The target is a nicotinamide-nucleotide amidase from Pedobacter, with this sequence: MISVTRIASFNNFLRDKGLTLICAESITAGLLSSTIASVSGASAILKGSIVTYDATVKTKVLGVDAQIIAAYTAESKETTFAMCAGLRSLYPDASIAVAVTGVASLPTTDYVIDKEVGQIYVSIWYQTFHHFETVIKPDKTDDQRNEIREKTVAFILDKIEAVVRDA

The binder is a helical minibinder of 84 residues, which starts as: SDERRERFRRRFEQIRRIREQIRNLARQLIELLRQLRDDDDDDDDGRRRRRRRRSIMRSIQIALGVLRVLISRLREVMFESASD

Structure prediction before any mutation:
Amino acid sequence: MISVTRIASFNNFLRDKGLTLICAESITAGLLSSTIASVSGASAILKGSIVTYDATVKTKVLGVDAQIIAAYTAESKETTFAMCAGLRSLYPDASIAVAVTGVASLPTTDYVIDKEVGQIYVSIWYQTFHHFETVIKPDKTDDQRNEIREKTVAFILDKIEAVVRDA
Amino acid sequence: SDERRERFRRRFEQIRRIREQIRNLARQLIELLRQLRDDDDDDDDGRRRRRRRRSIMRSIQIALGVLRVLISRLREVMFESASD
Repeated sequence: MISVTRIASFNNFLRDKGLTLICAESITAGLLSSTIASVSGASAILKGSIVTYDATVKTKVLGVDAQIIAAYTAESKETTFAMCAGLRSLYPDASIAVAVTGVASLPTTDYVIDKEVGQIYVSIWYQTFHHFETVIKPDKTDDQRNEIREKTVAFILDKIEAVVRDA
Repeated sequence: SDERRERFRRRFEQIRRIREQIRNLARQLIELLRQLRDDDDDDDDGRRRRRRRRSIMRSIQIALGVLRVLISRLREVMFESASD
């Protein structure tokens, strides 16, 4: 779990710069926005989040064309970029837009995945587009899904701060 | 008929949405290219400049992949419309 101090630091960083954030969440499924909102004063910086868990929600809400998902899968840098671009189209007034997809699935072969478990794709728009990806290797033997989701949130907070700091 | 009108309306909206996405992506690509050119003029240290340039190039590569799919999709939908 990300500490209250770390969350407050992130929220204050954006607030002190007058920046607002809009999110599109697949793998984190609302955990990113919930984490930010868990500290009072979040309303100054958090516009909201759209949870686009199923591929059709990405298409219907964010306008991610089904052929992009067919060509690259729902967990890819291309789909994540398209999610972020769609989010920008819907909410152009937010200073920062972030989209995230990734693989938190179990190691079983029932679902054909050509990606590594823990593979994360993040697209951040702040003045321009930025792409980040990583592979989160969970330490726990149980509850790996939630460990990956929590570490994904931490990764996103770090990368948003880095993008803003380097601008 | 009502079925034909609904089919035309759905297809028109689909074409409109894809064209809007293409326009937005084209604008973003132009901005990425501009930033790549301007980055060469910065006074930053070499490591930061190299990281930023790589990030911009990666974003351009990703955006071009998405654009290619959208253009192909637009052509497909327009062919279906023309044949109706």

The site on the target combines a helical surface, carrying I68, E78 and F81, with a strand running from F129 to H131. A loop containing G63 and D65 borders it. At the start, the binder's first helix places L25 against target F81, while its second helix lays I62, A63, V66, V69 and L70 across the helical surface. Polar contacts surround this largely hydrophobic centre.

Each trial alters the parent sequence, meaning the best design so far, and is compared with it. All structures here, and all verdicts on whether a substitution strengthens, weakens or maintains binding, come from computation rather than measurement.

The first trial is L25M/S59W. Binder L25 rests on target F81, and binder S59 lies against target F129 and hydrogen-bonds to its backbone. The predicted effect is strongly negative, and the pair is discarded. No reliable bound arrangement emerges, so there are no new contacts to inspect. Tryptophan may be too bulky for a spot so close to the strand, but its effect cannot be separated from that of the methionine.

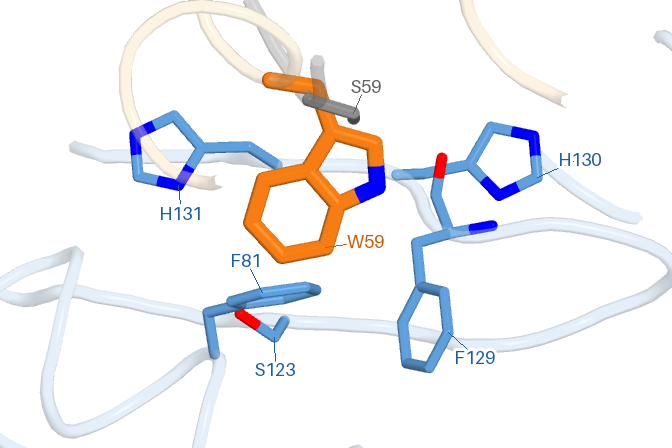
S59W is shown near target F81, F129 and H131, with the old side chain gray, the new one orange and target residues blue. Throughout, dashed lines are the polar contacts of just the one model drawn; some don't hold up in repeat predictions, and the text doesn't count them.

Next comes R58E, in the second helix, where the arginine touches target H131 and forms a salt bridge with target E133. The variant is superior by the score and becomes the parent sequence. Glutamate keeps the H131 contact but puts a negative charge near E133, which would ordinarily be unfavorable. The contacts do not explain this gain.

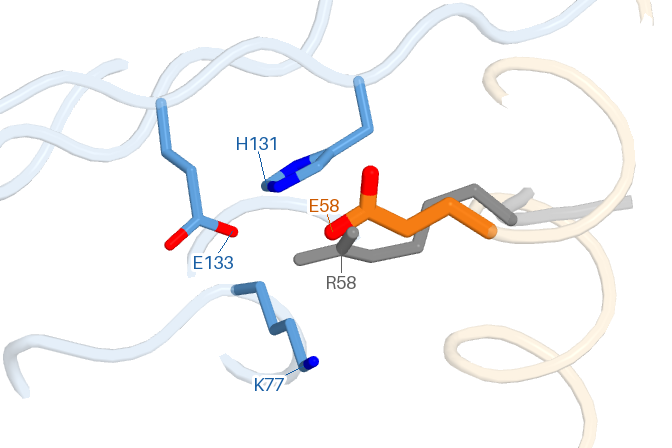
R58E is shown with target K77, H131 and E133.

E58Q/L70K removes that new charge beside target H131 and also replaces a leucine lying against target I68. It is expected to hurt binding badly and is dropped. The complex can no longer be modelled with confidence. Burying a lysine against a hydrophobic side chain is a plausible cause, although neither substitution is tested alone.

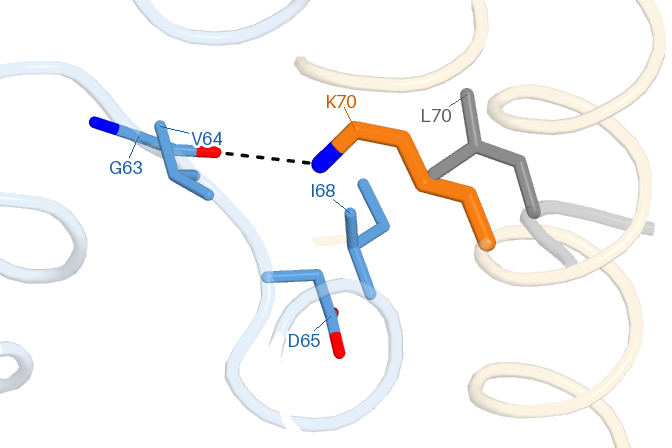
L70K is shown with target G63, V64, D65 and I68.

V66L lengthens a central residue of the second helix, which touches target I68, E78 and F81. The predicted effect is large and positive, so L66 is carried forward. Leucine retains those partners and also reaches target Y72 and A82, suggesting that it fills space valine left empty. Elsewhere, binder S55 and S59 gain hydrogen bonds to the target strand, while binder L25 loses its contact with F81 and binder R73 its salt bridge with D65.

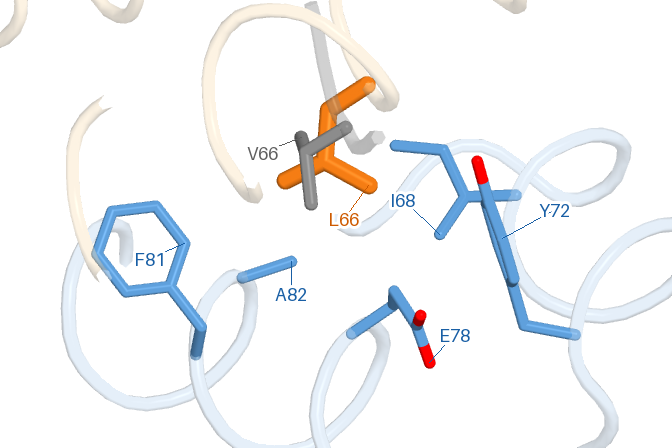
V66L is shown among target I68, Y72, E78, F81 and A82.

Farther along that helix, R73H replaces an arginine that now only leans on target Q67. This is expected to help, and H73 joins the parent sequence. Histidine sits against both Q67 and D65 of the target and hydrogen-bonds to D65. A compact polar ring probably fits this edge better than a long, flexible side chain.

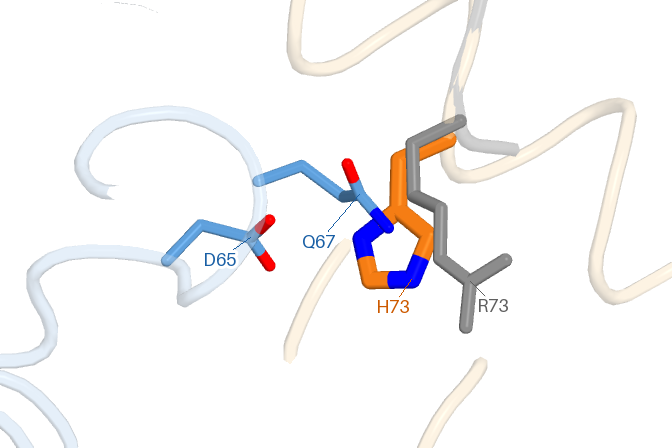
R73H is shown beside target D65 and Q67.

R48Q lies toward the other end of the second helix, where arginine contacts target D166 and hydrogen-bonds to its backbone. Predicted binding is essentially unchanged, and R48 stays. Glutamine only grazes D166, so this peripheral contact seems to contribute little.

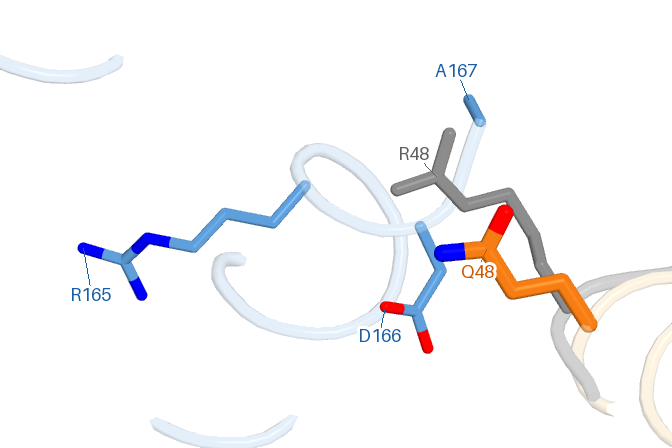
R48Q is shown near target R165, D166 and A167.

S59A removes a hydroxyl from a residue that now hydrogen-bonds to target H131 and the backbone of F129. The score rates it level with the parent sequence, which keeps serine. Alanine nestles against F129, and binder L25 and L32 gain packing contacts, while binder Q35 and S55 lose hydrogen bonds. The added packing may offset the polar losses.

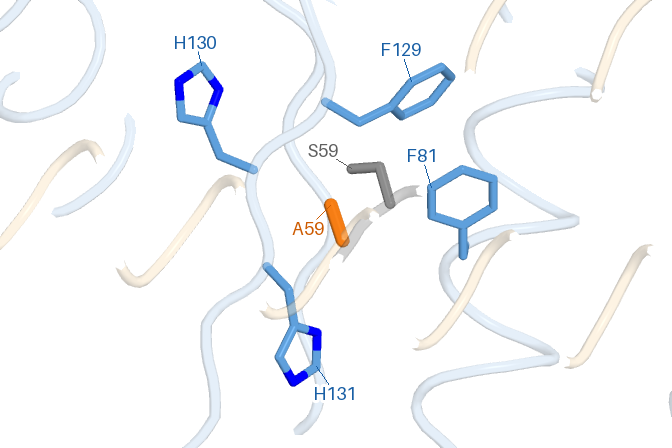
S59A is shown with target F81, F129, H130 and H131.

R52W puts a large aromatic ring at a second-helix position with no lasting target contact. The predicted effect is neutral, and the substitution is not kept. Tryptophan spreads over target Q127, T128, H130 and A167, while binder S55 loses its hydrogen bond to the strand. Touching more of the target does not necessarily improve a design.

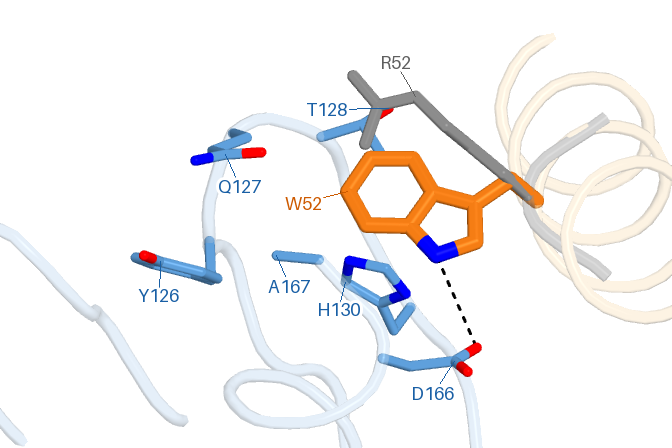
R52W is shown with nearby target residues, including Q127, T128, H130 and A167.

Q21Y/I62L alters both helices. Binder Q21 hydrogen-bonds to the target backbone at G63 and D65, and binder I62 sits against target E78, F81 and H131. The pair is predicted to boost binding, and both substitutions enter the parent sequence. Tyrosine spans target G63 and A82, hydrogen-bonding to the A82 backbone, while leucine keeps the partners isoleucine had. Binder R17 and I18 also come into contact around the target loop, although binder L66 loses Y72 and E78. Closer engagement of the first helix may explain the gain, but so may a better fit of leucine, and neither can be credited alone.

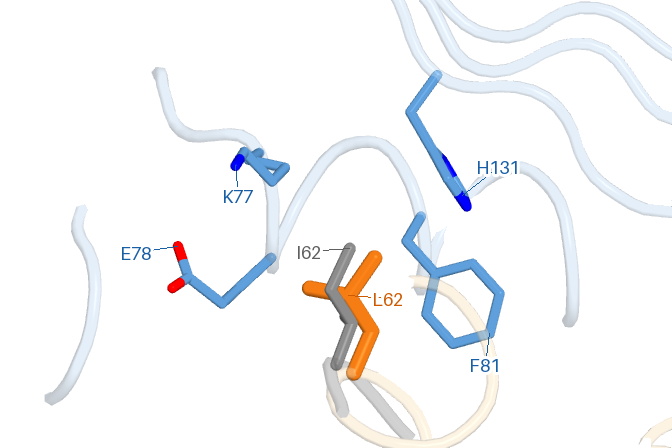
I62L is shown with target K77, E78, F81 and H131.

L25K introduces a charge where the binder's leucine once again rests on target F81. The variant is far inferior by the score and is rejected. The binder adopts a different pose, with lysine hydrogen-bonding to the backbone of target G63. The likely reason is that the aromatic surface of F81 cannot compensate a charged group for the water it would lose there.

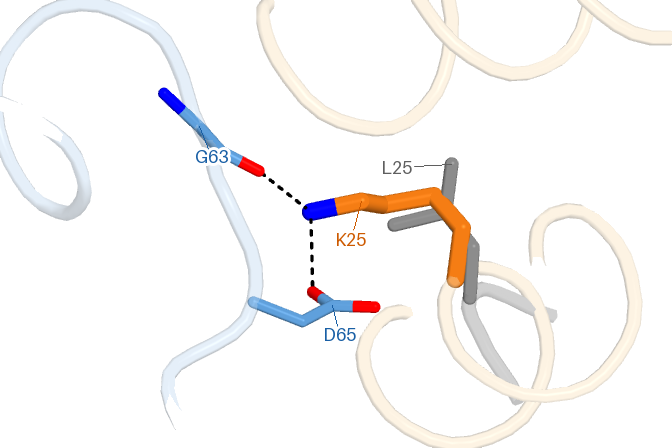
L25K is shown near target G63 and D65, with the old binder superimposed on the new pose.

G65A adds a methyl group to a second-helix glycine that only brushes target Y72. Predicted binding holds steady, and glycine remains. Alanine makes the same marginal contact, and its usual advantage in helices brings no evident benefit here.

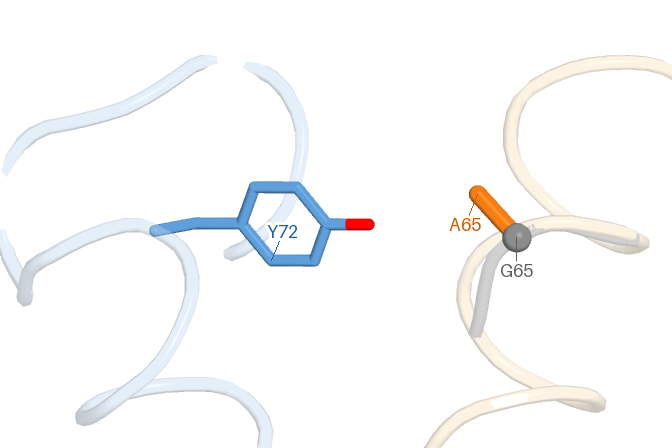
G65A is shown beside target Y72.

R48K revisits the arginine beside target D166, which by now makes a salt bridge as well as its packing contact and backbone hydrogen bond. The substitution is expected neither to help nor to hurt, and is left out. Lysine retains only the hydrogen bond. As with glutamine, the result suggests a tolerant position at the rim.

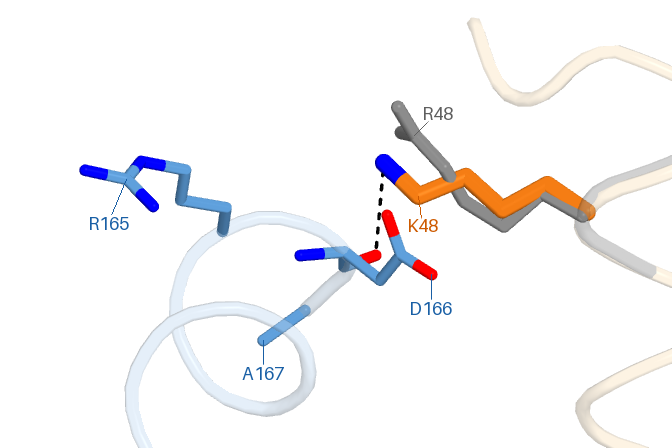
R48K is shown with target R165, D166 and A167.

L33Q replaces a first-helix leucine that has no consistent contact with the target. The two designs are comparable by the score, so L33 stays. Glutamine does not engage the target either, which probably explains the indifference.

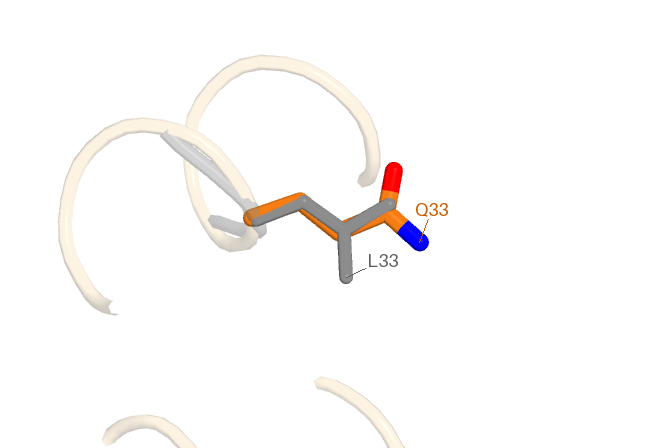
L33Q is shown, with no target residue close enough to draw.

D40A removes a negative charge from another first-helix position that lacks a stable target partner. No appreciable effect is predicted, and the parent sequence stands. Alanine also stays clear of the target, so this charge appears unimportant to the interface.

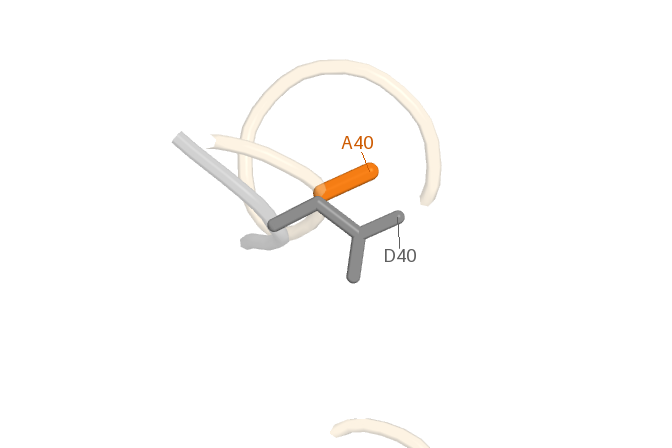
D40A is shown on the binder, with no target residue in drawing range.

N24R/L25I changes neighbours in the first helix, where N24 touches target S89 and L25 touches target F81. The pair is predicted to diminish binding and is not adopted. Arginine scarcely reaches S89, isoleucine makes no dependable contact, and binder R17 and I18 lose their hold, though binder Y21 gains target V64. Isoleucine branches close to the backbone and may be unable to reach F81 as leucine does, but the arginine could share the blame.

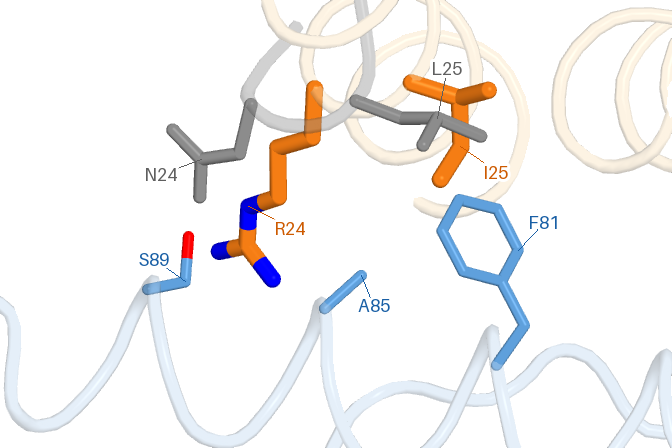
N24R/L25I is shown with target F81, A85 and S89.

The best design overall carries Q21Y/R58E/I62L/V66L/R73H. It is far superior to the start by the score, and its interface is predicted with confidence. Its sequence is: SDERRERFRRRFEQIRRIREYIRNLARQLIELLRQLRDDDDDDDDGRRRRRRRRSIMESIQLALGLLRVLISHLREVMFESASD

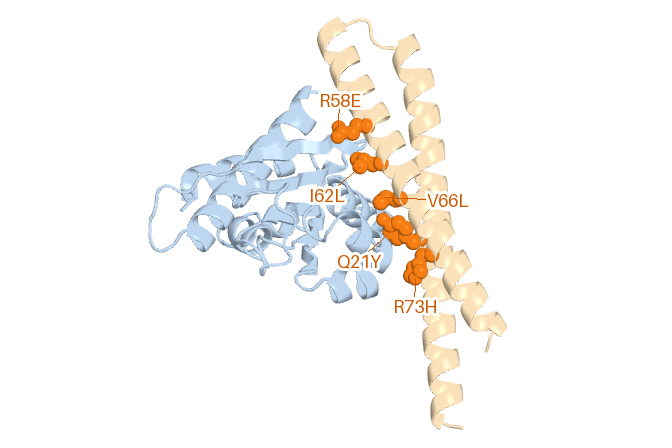
The final complex is shown with the target pale blue, the binder pale orange and the side chains that differ from the start as orange spheres.

For this target, the predictions favor a hydrophobic centre over F81, A82 and I68, supplied by binder L25, L62, A63, L66, V69 and L70. Leucine in place of valine at 66 is the clearest single gain, and leucine is also the preferred residue at 25. Tyrosine at 21 and leucine at 62 are favored as a pair.

Around that centre, the predictions favor histidine at binder position 73, beside target D65 and Q67, and a small residue, serine or alanine, at 59 against the strand. Glutamate is preferred to arginine at 58, for reasons the contacts leave unclear. Binder positions 33, 40, 48, 52 and 65 tolerate the substitutions tried but gain nothing from them. The clearest thing to avoid is lysine at 25. Lysine at 70, tryptophan at 59 and isoleucine at 25 are also suspect, though each was tried only alongside another substitution.